Designing an antibody against an RlpA-like protein domain

The target was an RlpA-like protein double-psi beta-barrel domain-containing protein from Steinernema: MFTFLCGVHIEQEQDGDFTYYNDAGFGACGDPIDAATEDLVAVSYEWFSTDEFPNPNNDPVCKNVCVTVSYGGKSITVPVKDKCPSCNKHHLDLSQSAFQQLADLDVGHVYGAKFTFVYCYKNV

The starting antibody Fv, numbered sequentially along each chain, was: VH: QVQLQQSGAELVRAGSSVKMSCKASGYNFTYYQMNWVKQRPGQGLEWIGYIFPYNGRTSYNEKFKGKTTLTVDRSSSTAYMQLRSLTSEDAAVYFCARLPRGDGGSRSSGMGSWGQGTTLTVSS VL: DIQMTQTTSSLSASLGDRVTISCRASQDVSNFLNWYQQKPDGTVKLLIYYADTLESGVPSRFSGSGSGTDYSLTISNLEHEDIATYFCQQKYNEPYTFGGGTKLEIK

Predicted starting complex, target first:
């Protein structure tokens, strides 16, 4: 049984692909981030409900939401901290440190992954 | 309104160092990257790097590593750029430019506010 | 490094004209592409960010278009104040490289 949260399908596994980025600044979810060294993900703008939450800091996709990414027999879980304006729904932009856990940076863009939105903390 | 006031023109001997400043006003200095850009006559614009004043994290164009050091003084809302071992190649106008926080974090933003530039002349 | 090419280094046009300035990236930059104006006095201002989003306070006669590797800045109804050099910049990956610039003159 799946739980829905403002367009995010918690625990529904999806096909996807991922790239990485590594800049520092404030992420769309309102936290200071360093994508070079912190495990995190920027998810597609399509997961944000911009009409209802014009300030993305307040979007439920930023609140206690993580993504579990599986590729090549490996799996990681990272918090949603940012928005990817160039990504379709199936494209994740992982922090560099998160990407390195799944693939070599030289690959640049990994296809044939699976990902699932999950709560970061289990008492939801 | 956002203002970036850069220090005055510099005339410095080859082989020595220079430190120029960019004083910010009209916004919360720590929330936004400060970028630096070089312009030599006839060569257009070159991105040098940025500093994120919140935590001092820097990122440099590899071409300028070893040549430049970016720092901030948060209490005076001032960013600094030091150039060392000056040569005629370093003679240029140098700009500071603020990267505003947009809806998609800092990644989708352009440098919206620029200082007036500091002219560096290098003597032999 | 991603190379940004503006093949036209200089261009002349008349008041009221519509001009298009091209910018090509050496790889897909996914609309992380900005346009800047540098006036003859050296002042620089952002015109367009994220390929086609107009910066606040910029006249609507400026517009951006393109995707992937090919981007354009269009200026409609040219005015004297548009005498400037125009630079594209990619912000997809560091280093955030600029095009060589296109100098616009009004004849």
């Amino acid at each position: 049984m799946f739980t829905f949260l403002c367009g995010v399908h918690i625990e529904q596994e999806q096909d996807g692909d991922f790239t990485y980025y590594n800049d520092a600044g404030f992420g769309a979810c309102g936290d200071p981030i360093d994508a070079a060294t912190e495990d995190l993900v920027a998810v597609s703008y399509e997961w944000f409900s911009t009409d209802e939450f014009p300030n993305p800091n307040n979007d439920p996709v930023c609140k206690n939401v993580c993504v579990t990414v599986s590729y090549g027999g490996k799996s990681i879980t990272v918090p949603v901290k940012d928005k990817c304006p160039s990504c379709n729904k199936h494209h994740l932009d992982l922090s560099q440190s998160a990407f390195q856990q799944l693939a070599d940076l030289d690959v640049g863009h990994v296809y044939g992954a699976k990902f699932t939105f999950v709560y970061c903390y289990k008492n939801v | 309104q956002v203002q970036l006031q850069q220090s005055g023109a510099e005339l410095v001997r080859a082989g020595s160092s220079v430190k120029m400043s960019c004083k910010a006003s009209g916004y919360n200095f720590t929330y936004y990257q400060m970028n630096w850009v070089k312009q030599r006559p006839g060569q257009g614009l070159e991105w040098i790097g940025y500093i994120f004043p919140y935590n001092g994290r820097t990122s440099y164009n590899e071409k300028f590593k070893g040549k430049t050091t970016l720092t901030v003084d948060r209490s005076s809302s001032t960013a600094y750029m030091q150039l060392r071992s000056l040569t005629s190649e370093d003679a240029a106008v140098y700009f500071c430019a603020r990267l505003p926080r947009g809806d998609g974090g800092s990644r989708s933003s352009g440098m919206g506010s620029w200082g007036q530039g500091t002219t560096l002349t290098v003597s032999s | 490094d991603i190379q940004m090419t503006q093949t036209t280094s200089s261009l002349s046009a008349s008041l009221g004209d519509r001009v298009t300035i091209s910018c090509r990236a050496s790889q897909d930059v996914s609309n992380f592409l900005n346009w800047y104006q540098q006036k003859p006095d050296g002042t620089v201002k952002l015109l367009i960010y994220y390929a086609d989003t107009l910066e606040s306070g910029v006249p609507s006669r400026f517009s951006g278009s393109g995707s992937g590797t090919d981007y354009s800045l269009t200026i409609s109804n040219l005015e004297h104040e548009d005498i400037a050099t125009y630079f594209c910049q990619q912000k997809y990956n560091e280093p955030y490289t600029f095009g060589g610039g296109t100098k616009l003159e009004i004849k």

Every structure and outcome here came from computer prediction, and none was measured in an assay.

Trial 1 swapped Q to Y at position 33 of the heavy chain, and the predicted consequence for complex formation was a large loss. In the baseline, our running best design, this glutamine hydrogen-bonded to the backbone of target A24. With tyrosine, the antibody could not be placed with confidence. Perhaps a rigid ring could not fit where a slender amide had reached the backbone.

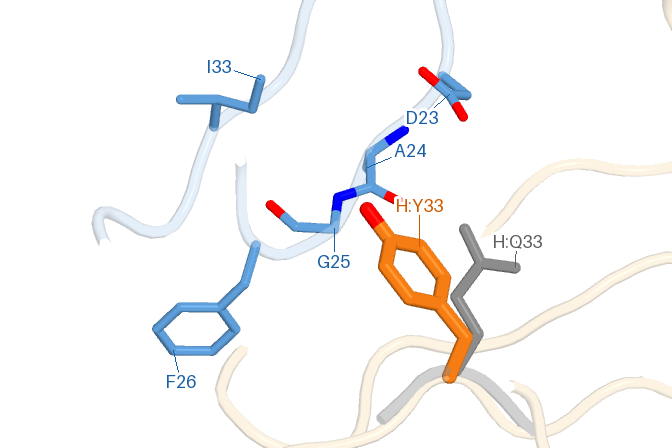
Heavy Q to Y at position 33, overlaid on the earlier pose near target A24, G25 and F26, with the old side chain gray, the new one orange and target residues blue. These views use one predicted model apiece and draw its polar contacts as dashes; the description keeps to bonds found in a majority of the models.

Trial 2 swapped G to P at heavy position 105, and the modelled variant seemed about the same as a binder. Glycine had only grazed the target, whereas proline rested against target Y21, D82 and P85. Heavy R107 gained a backbone hydrogen bond to target D23, but heavy D103 lost its own to target K83. These changes may have cancelled out, and the baseline stood.

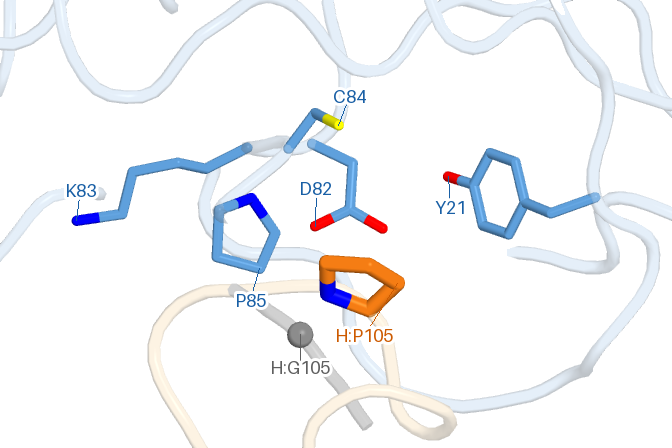
Heavy G to P at position 105 near target Y21, D82 and P85, with the old binder overlaid on the new pose.

Trial 3 made three heavy-chain swaps: F to M at position 52, Y to I at 54 and D to L at 103. The thing to know is that they greatly weakened the predicted interaction. The two rings had covered target F26 and P32, while D103 had bonded through its backbone to target K83. No reliable pose emerged. Flat rings may suit that patch better than aliphatic chains, but we could not blame any one swap.

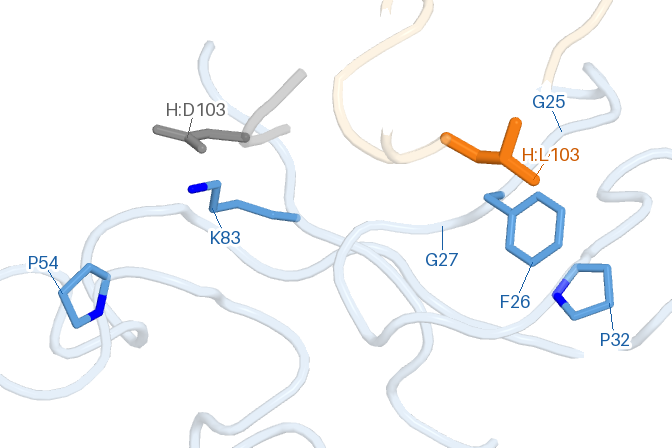
Heavy D to L at position 103, overlaid on the earlier pose near target F26, G27 and K83.

Trial 4 tried F to L at heavy position 52 alone, and gave a loss in predicted affinity. Phenylalanine had spanned target A24, G25, F26 and P32, but leucine reached only G25 and F26. Heavy R57 also lost its hydrogen bond to the backbone of target N22. Being hydrophobic was apparently not enough; the breadth of the ring seemed to matter.

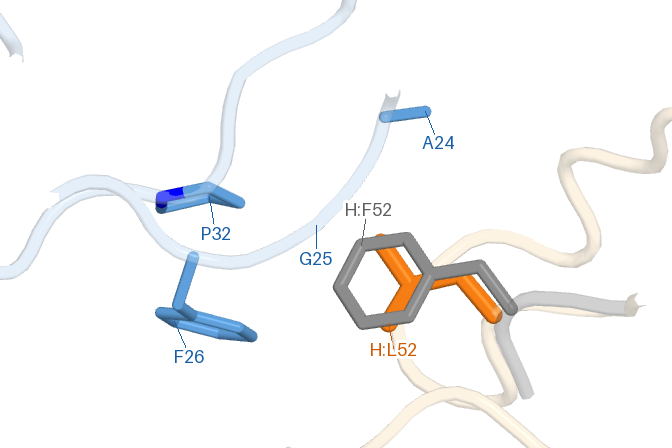
Heavy F to L at position 52, with target A24, G25, F26 and P32.

Trial 5 combined Y to Q at position 31, Y to R at 54 and R to E at 57, all heavy. Under these swaps, the interface was predicted to become much weaker. Both tyrosines had leaned on target F26, and R57 had formed a salt bridge with target D34. The variant found no dependable pose. Putting one acid opposite another was a plausible cause, though the lost rings could also have contributed.

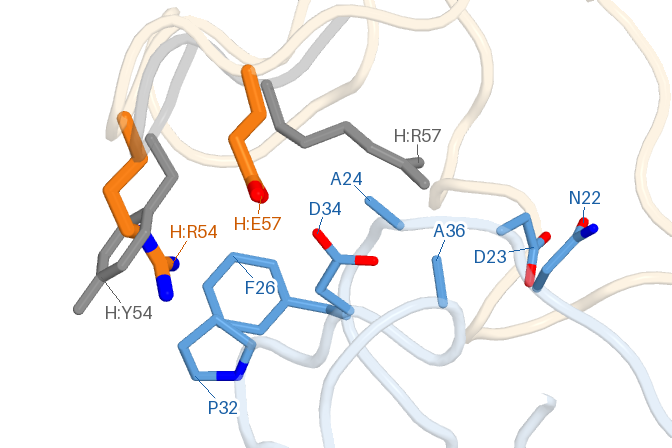
Heavy R to E at position 57 and Y to R at 54, overlaid on the earlier pose near target F26, P32 and D34.

Trial 6 swapped T to R at heavy position 30, and the computed result for binding was a loss. Threonine had just brushed target F26, and arginine found no lasting partner. Heavy S106 even gained a backbone hydrogen bond with target F26, so the contacts did not explain the decline.

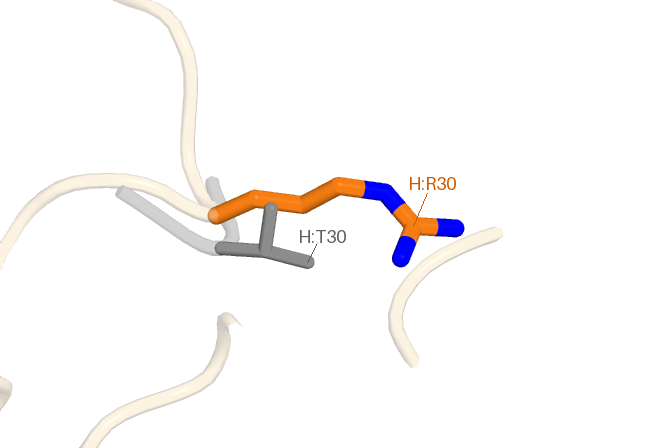
Heavy T to R at position 30, with no target residue near enough to draw.

Trial 7 swapped G to V at heavy position 104, and in the model it looked about as good a binder as the baseline. Valine settled against target K83, which glycine had only skimmed, and light Y96 gained a hydrogen bond to target D23. There was apparently room here but little reward, so glycine stayed.

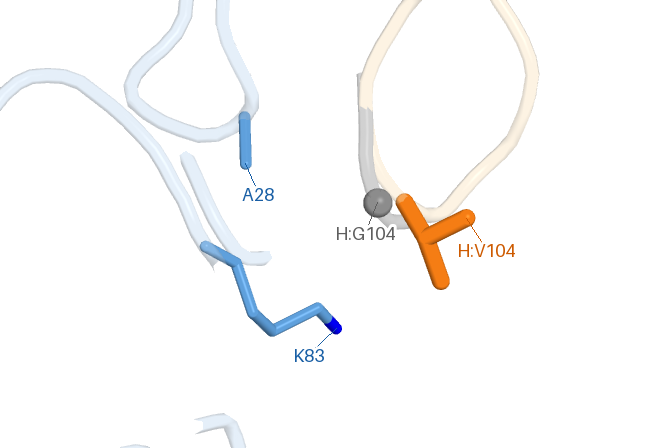
Heavy G to V at position 104, with target A28 and K83.

Trial 8 brought together R to F at heavy position 57, Y to L at light position 50 and Y to R at light position 96. This set sharply weakened the predicted interaction, leaving no trustworthy pose. Phenylalanine could not supply arginine's bonds to target N22 and D34, and leucine lacked the hydroxyl that had reached the backbone of target P85 and S86. Light Y96 had scarcely met target D23. Again, the effects could not be separated.

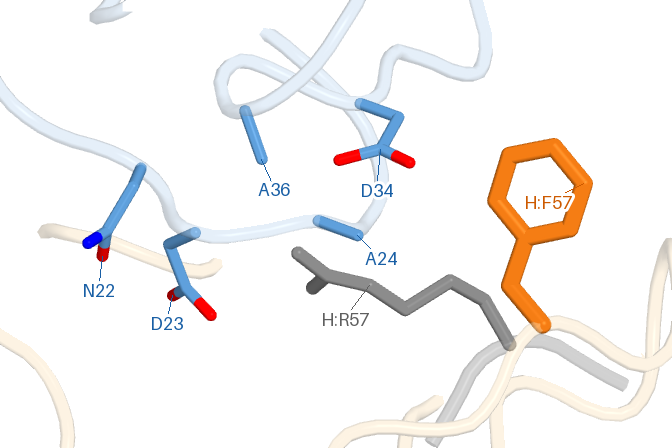
Heavy R to F at position 57, with target N22, A24 and D34.

Trial 9 swapped only R to G at heavy position 57, and the loss in predicted affinity was large. Arginine had done three jobs, bonding to the backbone of target N22, lying against A24 and pairing with D34. Glycine had no side chain for any of them, and the pose became uncertain. This suggested that R57 was an anchor.

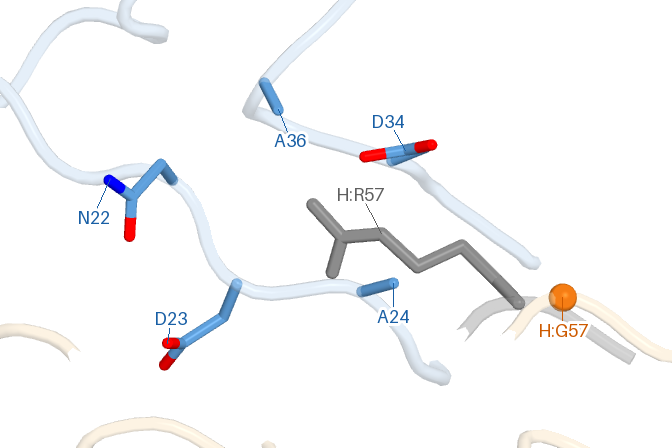
Heavy R to G at position 57, with target N22, A24 and D34.

Trial 10 swapped Y to T at light position 50, and the interface was predicted to become stronger. Yet tyrosine had rested on target P85 and bonded to the backbone of P85 and S86, while threonine made no persistent contact. Light F32 also lost touch with target S86. The contacts offered no reason for the gain, but this variant became the baseline.

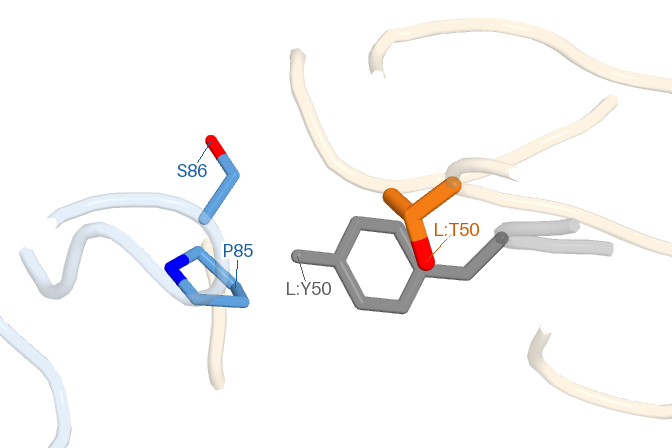
Light Y to T at position 50, with target P85 and S86.

Trial 11 swapped Y to M at heavy position 50, and the predicted effect on complex formation was a loss. Tyrosine had sat against target A24 and hydrogen-bonded to its backbone; methionine hardly reached it. The pose shifted, trading several contacts, and heavy R57 also came away from target A24. The tyrosine had probably helped hold the antibody in register, and it stayed.

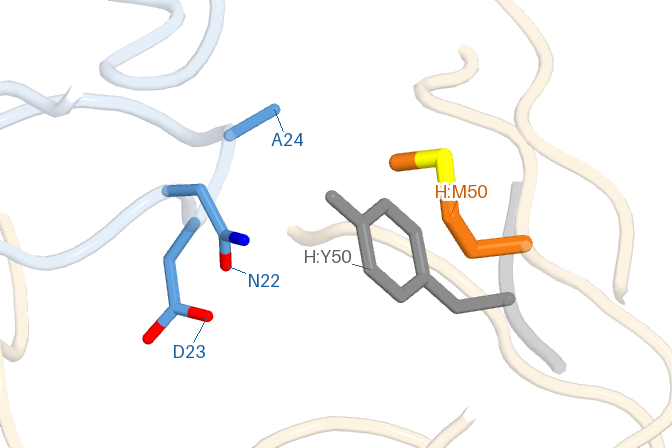
Heavy Y to M at position 50, with target N22, D23 and A24.

Trial 12 made three heavy-chain swaps: Y to H at position 32, P to G at 100 and R to L at 101. The modelled variant appeared to be a stronger binder. Positions 32 and 100 had no stable target contact before or after. Arginine 101 had lain on target F26 and bonded to target N57, whereas leucine only grazed F26. Heavy S106 lost a hydrogen bond to target D23, and light E94 came near that same acid. None of this explained the gain. Glycine might have let the loop settle differently, but no swap was tested alone, and all three entered the baseline.

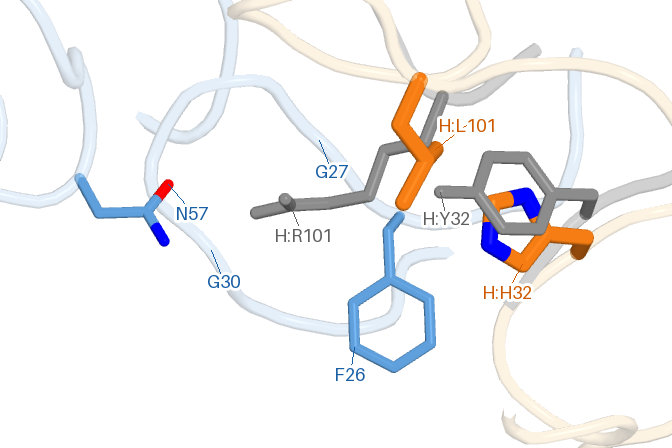
Heavy R to L at position 101 and Y to H at 32, with target F26, G27 and N57.

Trial 13 swapped T back to Y at light position 50, and this strengthened the predicted interaction. Where threonine had stood clear, tyrosine again lay on target P85 and bonded to its backbone. Light F32 regained target S86, heavy N55 bonded to target D34, and heavy R107 met target D82, although heavy F52 and Y54 left target F26. This became the baseline. Since removing the same tyrosine had helped earlier, its value may have depended on the three heavy-chain swaps made in between.

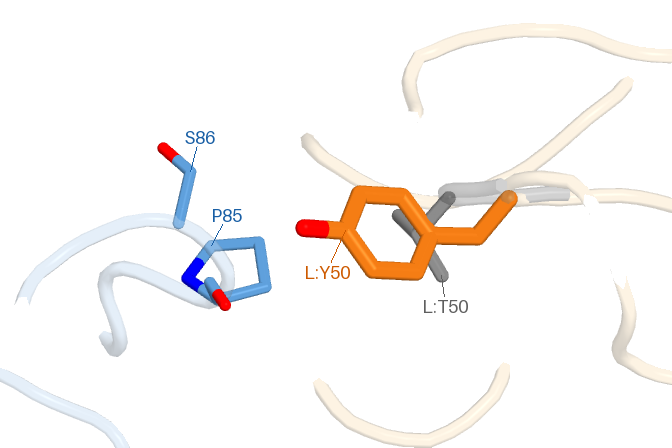
Light T to Y at position 50, with target P85 and S86.

Trial 14 swapped R to K at heavy position 57, and predicted affinity fell steeply. Lysine kept the contact with target A24 and the salt bridge to D34, but missed the backbone of N22. Several rings regained contacts, while heavy N55, heavy R107 and light F32 lost those just acquired. Charge alone seemed insufficient: arginine's branched tip can bond to two partners in a way lysine's could not match here.

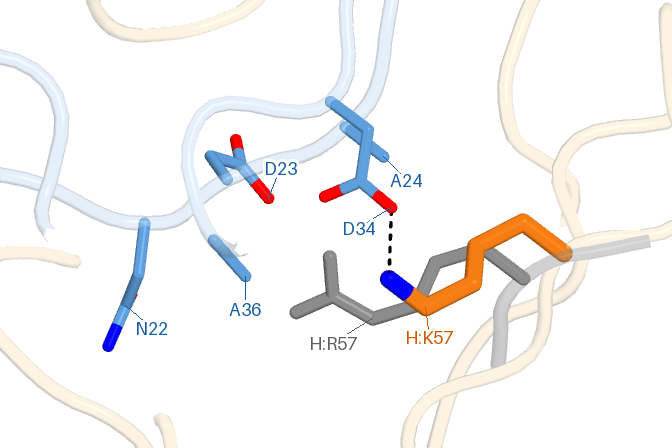
Heavy R to K at position 57, with target N22, A24 and D34.

The best design was therefore the one from trial 13, with a confidently modelled interface and much better predicted binding than the start. It differed only by heavy H32, G100 and L101.

Its sequence was: VH: QVQLQQSGAELVRAGSSVKMSCKASGYNFTYHQMNWVKQRPGQGLEWIGYIFPYNGRTSYNEKFKGKTTLTVDRSSSTAYMQLRSLTSEDAAVYFCARLGLGDGGSRSSGMGSWGQGTTLTVSS VL: DIQMTQTTSSLSASLGDRVTISCRASQDVSNFLNWYQQKPDGTVKLLIYYADTLESGVPSRFSGSGSGTDYSLTISNLEHEDIATYFCQQKYNEPYTFGGGTKLEIK

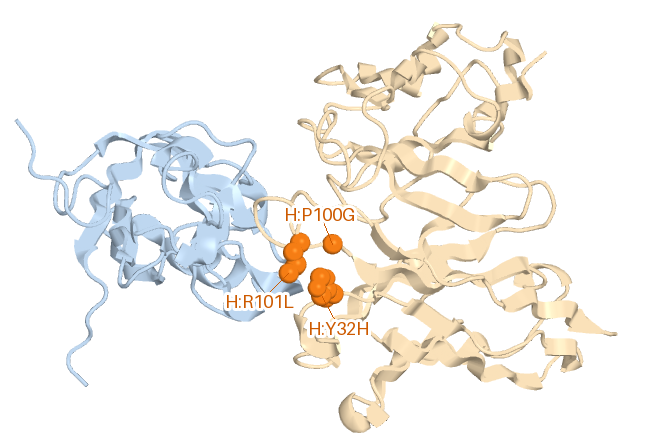
The whole final complex, with the target pale blue, the binder pale orange and side chains that differ from the start as orange spheres.

So what did this target want? The predictions favored arginine at heavy 57, linking target N22 and D34, and hydrogen bonds to the backbone of target A24 from heavy Q33 and Y50. They favored a broad ring at heavy 52, across target A24, G25 and P32. Heavy Y31, Y54 and R107 met target F26, P32 and D93 respectively, though none was tested alone. Heavy H32, G100 and L101 were favored as a set, and alongside them a tyrosine at light 50 against target P85.

The predictions argued against replacing heavy R57, even with lysine, against trading the rings at heavy 50 and 52 for aliphatic chains, and against tyrosine at heavy 33 or arginine at heavy 30. Extra contact from heavy 104 or 105 brought no clear computed benefit.